# Nanobody Recognition of an HMA Domain, One Substitution at a Time

The target is an HMA domain-containing protein from Bacillota: MKIIVNVAMKQDDIIKTVEAVEGLEAKFIEKKGLKLYFEVNESQKDPAAYVKKVLKAVPQYGALYYAVENVK

The starting binder is a nanobody, numbered like the target sequentially along its chain: QVQLQESGGGLVQPGGSLRLSCAASGSIFRLLAMGWYRQAPGKQREQVATIISKGLALYADSVKGRFTISRDNAKNTVYLQMNSLKPEDTAVYYCNAFYLDYSGRFRDSWGQGTQVTVSS

Every structure and every effect on binding described here is computed, a model's reasonable guess and not a laboratory measurement.

## Trial 1: L32Y

L32 sits in CDR1 of the binder. In the starting design, the first parent, it makes only light contact with the target's E22, Y50 and V54. The substitution trades an aliphatic side chain for a larger aromatic one with a hydroxyl group.

Once the L32Y variant is considered, binding to the target is expected to decrease greatly relative to the parent, which is kept. The model settles on no reliable pose, so the new contacts of Y32 cannot be read. One possible reason is that the added bulk and polarity are poorly accommodated here.

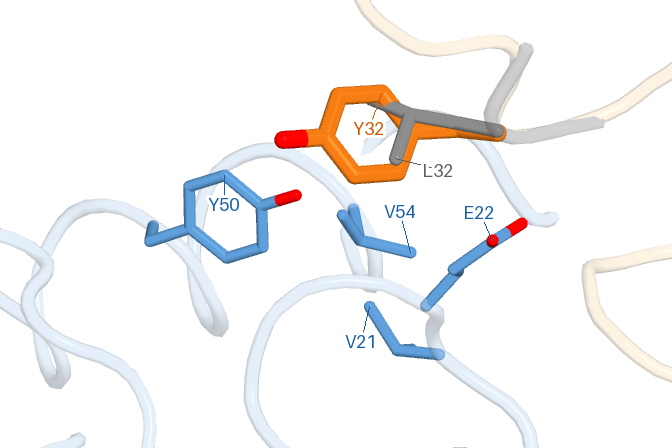
Close-up of L32Y laid onto the earlier design's pose, with the old side chain in gray, the new one in orange and target residues V21, E22, Y50 and V54 in blue. In every panel, a dashed line is a polar contact in that particular model; a bond that most other predictions lack is treated as absent in the text.

## Trial 2: K54N + L56Q + L58Y

All three residues lie in CDR2. In the parent, K54 pairs with the target's A20 backbone to backbone, touches its side chain and forms a salt bridge with E25. L56 rests against K16, T17 and A20, and L58 against Q60.

K54N + L56Q + L58Y likely makes the binder much looser than the parent, which stays in place. Again the predicted pose is unreliable, so no new contacts can be described. N54 has no charge to offer E25, and Q56 is less hydrophobic than leucine; either change could contribute, but the trial cannot separate the three.

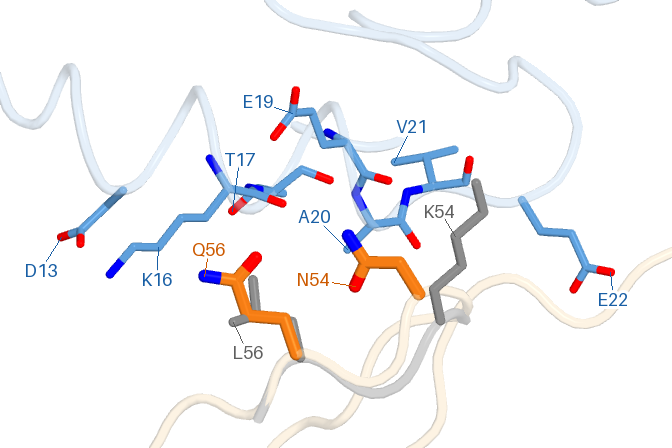
Close-up of K54N and L56Q laid onto the earlier design's pose, near target residues D13, K16, T17, E19, A20, V21 and E22.

## Trial 3: Y59F

Y59, toward the end of CDR2, only grazes the target's Q60. Phenylalanine keeps the aromatic ring and removes the hydroxyl.

When Y59F is introduced, the complex with the target is predicted to be no different in strength, and the parent is retained. F59 grazes Q60 just as Y59 did. The hydroxyl therefore appears dispensable, consistent with its lack of any hydrogen bond to the target in the model.

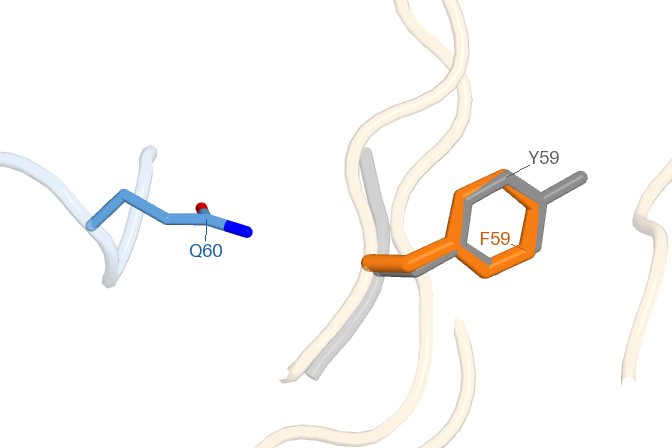
Close-up of Y59F beside target residue Q60.

## Trial 4: Y59K

The same position is now given a flexible, positively charged side chain. The comparison is still with Y59 and its slight contact with Q60.

Once the Y59K variant is considered, binding is expected to decrease relative to the parent, which is not replaced. K59 still touches Q60 lightly, so the local contact does not explain the loss. Elsewhere, the binder's K54 loses its salt bridge with the target's E25. Taken with Y59F, the result suggests that an aromatic ring suits position 59 better than a charged chain.

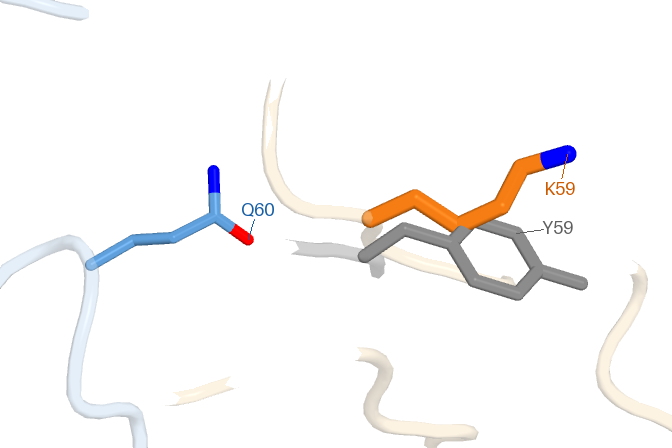
Close-up of Y59K beside target residue Q60.

## Trial 5: L32R + L58I + F98V

This variant spans three loops. In CDR1, L32 lightly touches E22, Y50 and V54. In CDR2, L58 rests against Q60. In CDR3, F98 lies against the target's K53, V54 and A57.

L32R + L58I + F98V likely makes the binder far looser than the parent, which remains the reference. No dependable pose emerges from which to read new contacts. Placing a charge at 32 and shrinking the aromatic surface at 98 are both plausible causes, but their shares, and that of L58I, remain unknown.

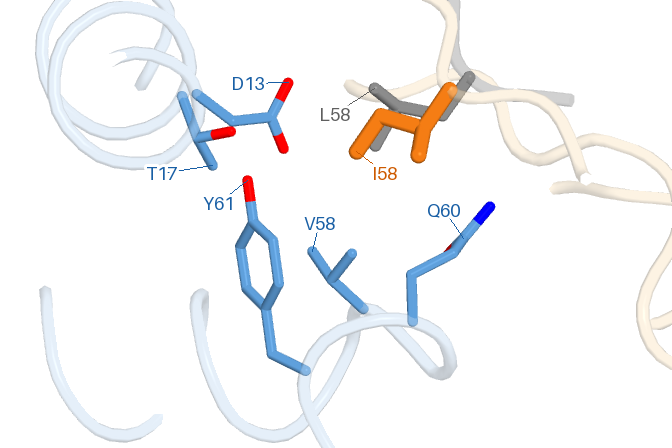
Close-up of L58I, with target residues D13, T17, V58, Q60 and Y61.

## Trial 6: L58W

Here CDR2 position 58 changes alone. The parent's L58 touches only Q60 on the target; tryptophan brings a much larger aromatic surface and a polar ring nitrogen.

When L58W is introduced, the complex with the target is predicted to be tighter, and this variant becomes the new parent. W58 hydrogen-bonds to D13 and spreads over T17, V58, Q60 and Y61, while the binder's T50 gains contact with P59. There are costs: Y37 leaves P59, and K54 loses both its backbone pairing with A20 and its salt bridge with E25. The larger contact surface of tryptophan probably outweighs them.

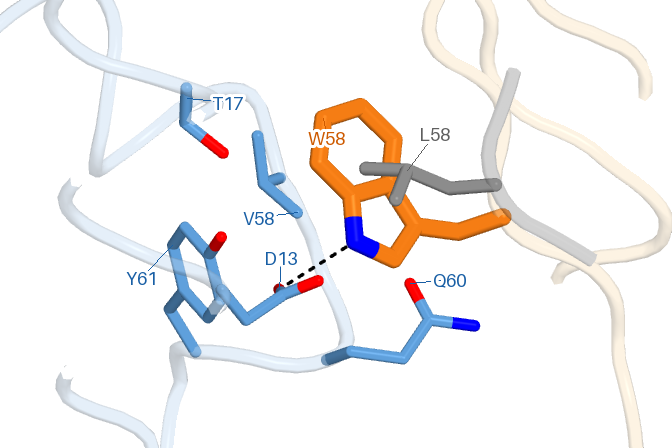
Close-up of L58W among target residues D13, T17, V58, Q60 and Y61.

## Trial 7: K54R + F98L + L100Y

In the new parent, K54 in CDR2 hydrogen-bonds to the backbone of E19 and touches A20. In CDR3, F98 rests against K53 and A57, and L100 against Y50. The substitutions keep the charge at 54, remove the ring at 98 and add one at 100.

Once the K54R + F98L + L100Y variant is considered, binding is expected to decrease greatly relative to the parent, which is kept. With no trustworthy pose, the new contacts stay unknown. Loss of the aromatic ring at 98 is one candidate cause, but the combination does not isolate it.

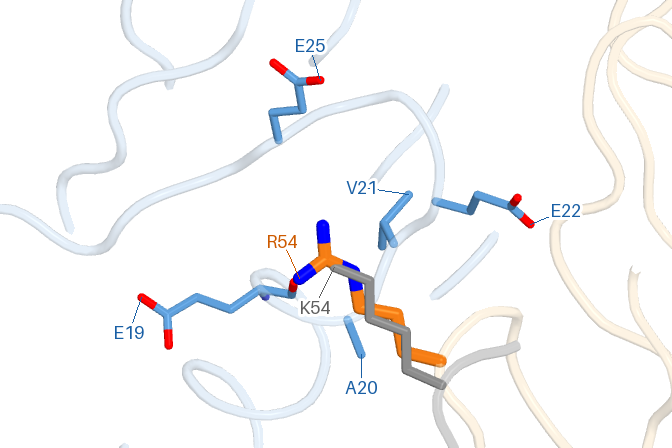
Close-up of K54R near target residues E19, A20, V21, E22 and E25.

## Trial 8: L56Y

L56 in CDR2 contacts K16 and T17 on a target helix. Its neighbor in the interface is W58, which hydrogen-bonds to D13 on the same helix. Tyrosine adds a ring and a hydroxyl at 56.

L56Y likely makes the binder much looser than the parent, which is retained. Y56 does form a hydrogen bond to D13 and touches K16, and the binder's Y37 regains P59. However, W58 loses its own hydrogen bond to D13. The two large aromatic residues may be competing for the same part of the target.

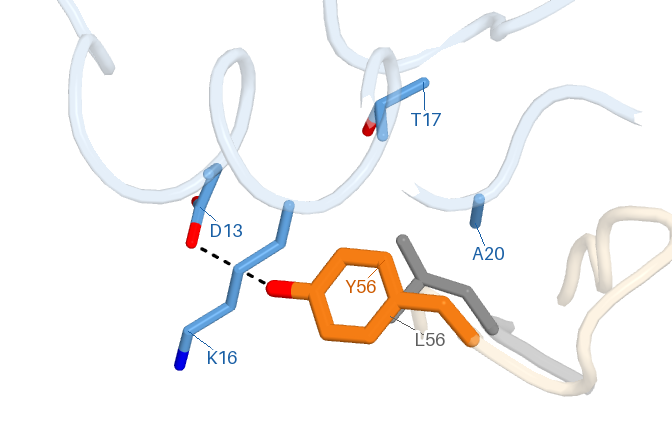
Close-up of L56Y near target residues D13, K16, T17 and A20.

## Trial 9: L56Y + W58L + L100Q

Tyrosine is placed at 56 again, now with leucine restored at 58 and glutamine at 100. In the parent, L56 touches K16 and T17; W58 bonds to D13 and contacts T17, V58, Q60 and Y61; and L100 in CDR3 rests against Y50.

When L56Y + W58L + L100Q is introduced, the complex with the target is predicted to be tighter, and the variant becomes the parent. Y56 hydrogen-bonds to D13 and contacts both D13 and K16. L58 touches D13, Q60 and Y61, with a backbone hydrogen bond to Q60, while Q100 only skims Y50. T50 gains a hydrogen bond to Q60, Q47 gains contact with Q60, and Y37 with P59; Y59 loses its backbone bond to Q60. Pairing Y56 with a smaller neighbor may relieve crowding, though the contribution of L100Q is not isolated.

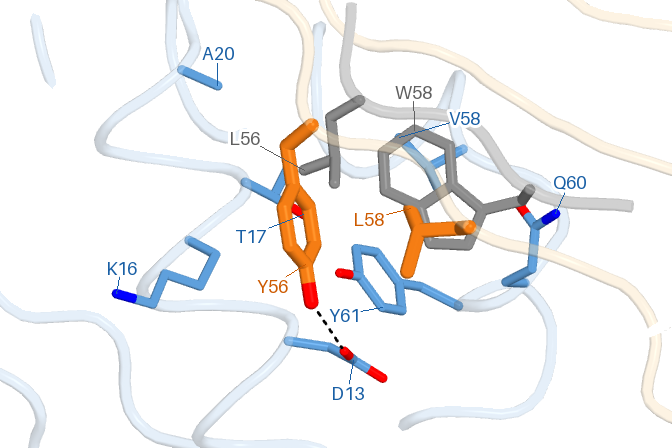
Close-up of W58L and L56Y among target residues D13, K16, T17, A20, V58, Q60 and Y61.

## Trial 10: L31N + I52T + L58V

L31 in CDR1 makes slight contact with E22. In CDR2, I52 lies against the target's T17, A20 and V21, while L58 contacts D13, Q60 and Y61 and bonds to Q60 through its backbone. All three replacements reduce hydrophobic surface.

Once the L31N + I52T + L58V variant is considered, binding is expected to fall greatly relative to the parent, which stands. The pose is too uncertain to show what replaces the old contacts. Lost hydrophobic contact, perhaps especially at I52, is a reasonable inference, but the three effects cannot be divided.

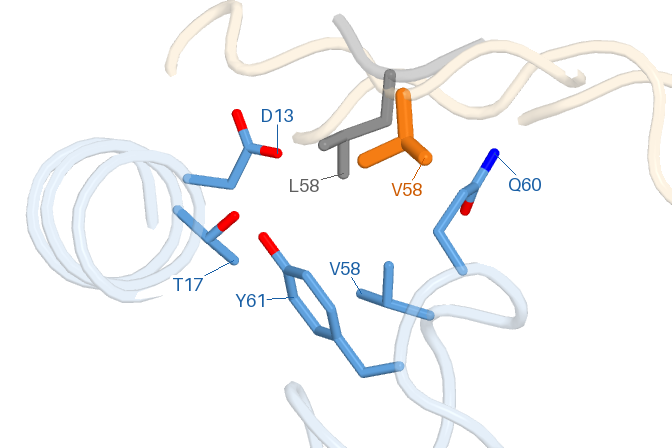
Close-up of L58V laid onto the earlier design's pose, with target residues D13, T17, V58, Q60 and Y61.

## Trial 11: F98Q

F98 in CDR3 rests against K53 and A57 on a target helix. Glutamine replaces its ring with a polar, uncharged chain.

F98Q likely makes the binder far looser than the parent, which is kept. Q98 holds on to A57 but loses K53. L32 moves into contact with Y50 and K53, and R30 bonds to S43 while giving up E22 and its hydrogen bond to Y50. Q47 also loses its contact with Q60. The simplest inference is that a polar chain poorly replaces the hydrophobic, aromatic surface of phenylalanine.

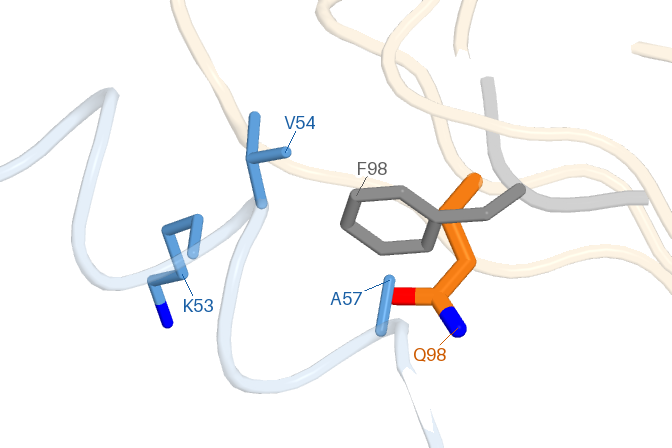
Close-up of F98Q near target residues K53, V54 and A57.

## Trial 12: Y56Q

The parent's Y56 hydrogen-bonds to D13 and touches both D13 and K16. Glutamine can still hydrogen-bond but has no ring.

When Y56Q is introduced, the complex with the target is predicted to be weaker, so Y56 stays. Q56 keeps a hydrogen bond to D13 and contacts K16 and T17, but no longer rests against D13. R30 also loses its hydrogen bond to Y50. Since the bond to D13 survives, the missing aromatic surface is the likelier local reason.

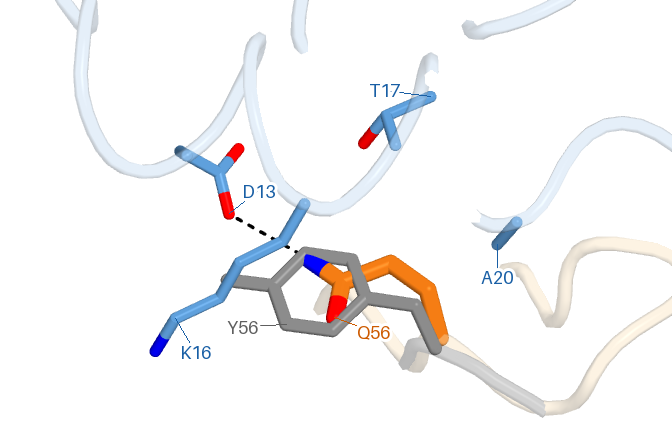
Close-up of Y56Q near target residues D13, K16, T17 and A20.

## Trial 13: A33V

A33, in CDR1, has no consistent contact with the target in the parent. Valine adds a little hydrophobic bulk.

Once the A33V variant is considered, binding is expected to increase relative to the parent, and V33 is carried forward. The new side chain reaches A57 on the target. R30 loses its hydrogen bond to Y50, and K54 its contact with E22, but the added hydrophobic contact probably more than compensates.

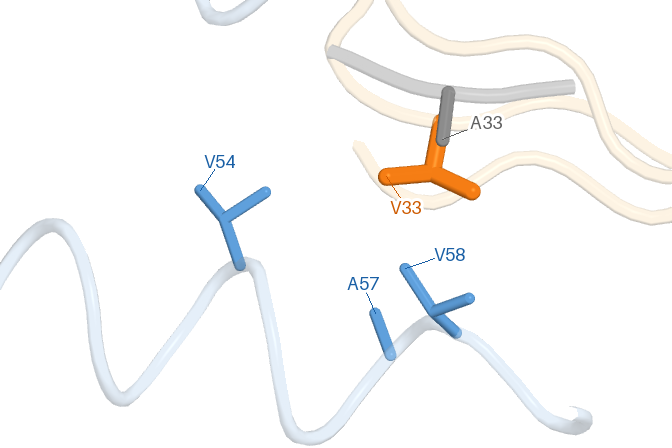
Close-up of A33V near target residues V54, A57 and V58.

## Trial 14: R30K + L58I + F98L

R30 in CDR1 contacts E22 and G23; L58 in CDR2 contacts D13, Q60 and Y61; and F98 in CDR3 contacts K53 and A57. The charge at 30 is preserved, and the other two residues remain hydrophobic.

R30K + L58I + F98L likely makes the binder looser than the parent, which is retained. K30 keeps E22 but loses G23. I58 touches only Q60, to which its backbone also bonds, while L98 contacts K53, V54 and A57. L32 gains Y50 and Y56 gains T17, but T50 leaves P59. The reduced reach of I58 may matter, although the substitutions are not separated.

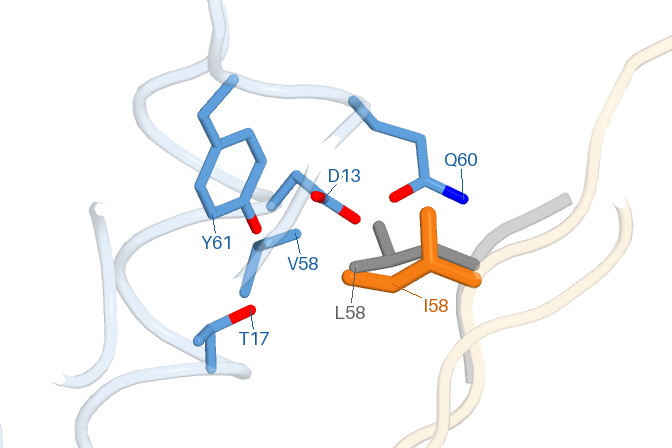
Close-up of L58I among target residues D13, T17, V58, Q60 and Y61.

## Trial 15: R30Y

Position 30 is now tested alone, with a neutral aromatic side chain replacing the positively charged arginine that contacts E22 and G23.

When R30Y is introduced, the complex with the target is predicted to be no different in strength, and the parent is unchanged. Y30 touches the same two residues. The positive charge thus seems unnecessary here, provided that the contact surface is maintained.

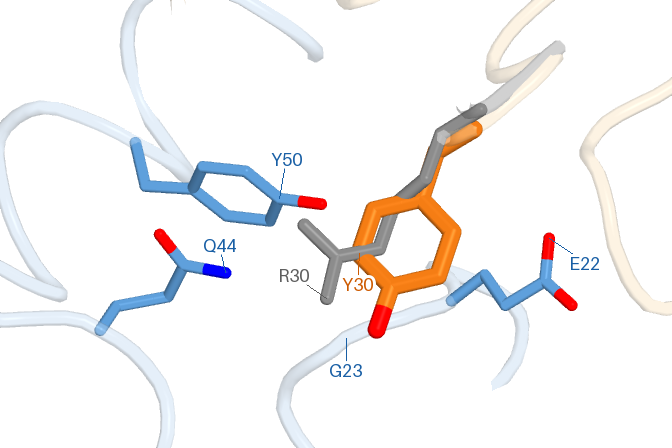
Close-up of R30Y near target residues E22, G23, Q44 and Y50.

## Trial 16: K54R

K54 in the current parent pairs with A20 backbone to backbone, contacts its side chain and forms a salt bridge with E25. Arginine preserves the positive charge.

Once the K54R variant is considered, binding is expected to stay level with the parent, which is kept. R54 retains all these interactions and adds side-chain hydrogen bonds to the backbones of V21 and L24. The preserved charge fits the level result; why the extra bonds bring no predicted gain is not clear from the contacts.

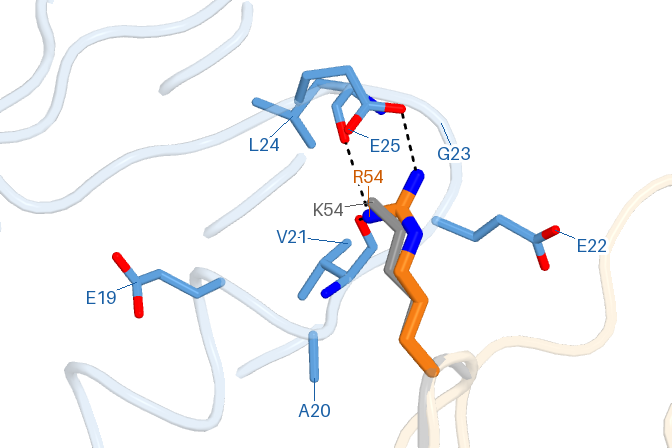
Close-up of K54R near target residues E19, A20, V21, E22, G23, L24 and E25.

## Trial 17: Y56L

Leucine returns to position 56, where the parent's Y56 hydrogen-bonds to D13 and contacts D13 and K16.

Y56L likely makes the binder looser than the parent, so tyrosine is retained. L56 touches K16, T17 and A20 but makes no hydrogen bond to D13, and neighboring L58 also loses D13. Hydrophobic contact alone apparently does not replace tyrosine's combination of ring and hydroxyl.

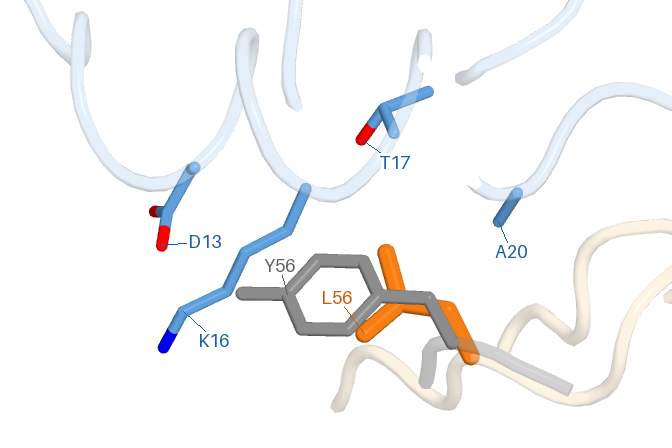
Close-up of Y56L near target residues D13, K16, T17 and A20.

## Trial 18: T50R

T50, at the start of CDR2, touches P59 and hydrogen-bonds to Q60. Arginine is much larger and positively charged.

When T50R is introduced, the complex with the target is predicted to be much weaker, and the parent remains. R50 keeps P59 and bonds to the backbone of A57, but the bond to Q60 is gone. L58 gains V58 and F98 gains V54, while L58 loses D13 and Q47 loses Q60. The bulk and charge of arginine probably disturb a site suited to a small polar residue.

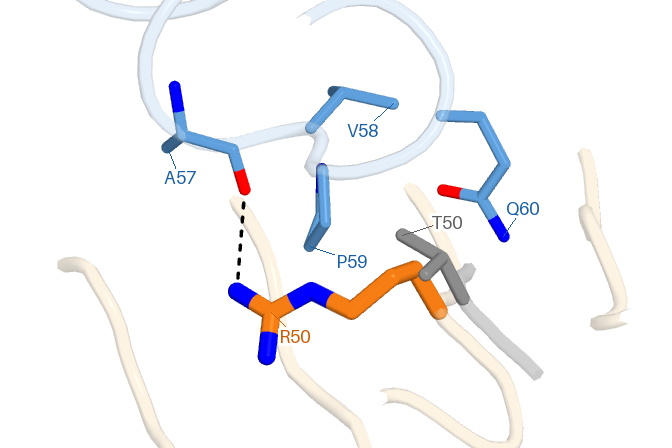
Close-up of T50R near target residues A57, V58, P59 and Q60.

## Trial 19: F106Y

F106 in CDR3 contacts the target's Y50 and K53. Tyrosine keeps the ring and adds a hydroxyl.

Once the F106Y variant is considered, binding is expected to stay level with the parent, which is kept. Y106 touches the same two residues, though R30 loses G23. The shared aromatic ring likely accounts for the similar result.

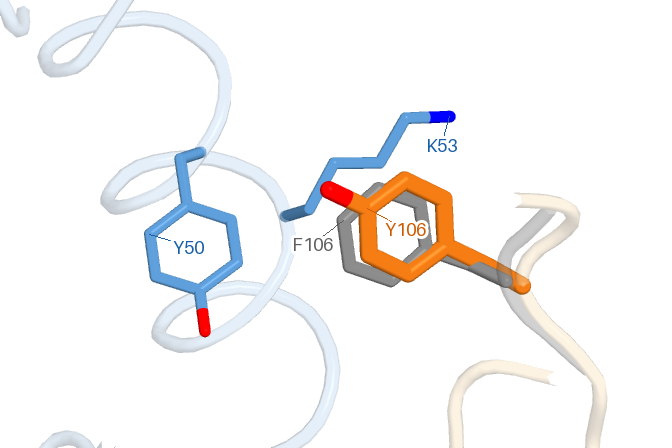
Close-up of F106Y near target residues Y50 and K53.

## The best design

The best design is the parent that emerged from trial 13. It differs from the start by A33V, L56Y and L100Q, and is predicted to bind far more tightly: QVQLQESGGGLVQPGGSLRLSCAASGSIFRLLVMGWYRQAPGKQREQVATIISKGYALYADSVKGRFTISRDNAKNTVYLQMNSLKPEDTAVYYCNAFYQDYSGRFRDSWGQGTQVTVSS

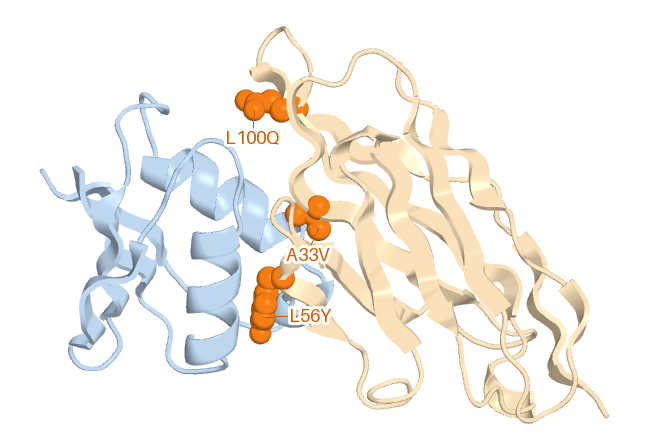
The whole final complex, with the target in pale blue, the binder in pale orange and the side chains that differ from the start as orange spheres.

## What this target wants from a binder

The predictions favor a largely hydrophobic interface edged with a few well-placed polar contacts. In CDR3, an aromatic residue at 98 should cover K53 and A57: glutamine alone is costly there, and the variants with valine or leucine also fare worse, though always in company. Position 106 accepts either phenylalanine or tyrosine against Y50 and K53. Glutamine at 100 is compatible with the best design, but its own effect is untested.

In CDR2, tyrosine at 56 is favored beside leucine at 58, joining ring contact to a hydrogen bond with D13. Tryptophan at 58 helps when leucine occupies 56, but tyrosine and tryptophan together are predicted to be poor. Position 54 should carry a positive charge near E25, with lysine and arginine equivalent when tested alone. Position 50 favors small, polar threonine over arginine, and I52 supplies hydrophobic contact with T17, A20 and V21 that is probably worth keeping.

In CDR1, valine at 33 gains A57, while 30 tolerates arginine or tyrosine against E22 and G23. Leucine at 32 is best left alone, since tyrosine there is predicted to be very costly. At 59, an aromatic residue is preferred to lysine.

The main things to avoid are polar replacements on the hydrophobic face, large charged residues at 50, and two bulky aromatics crowded near D13.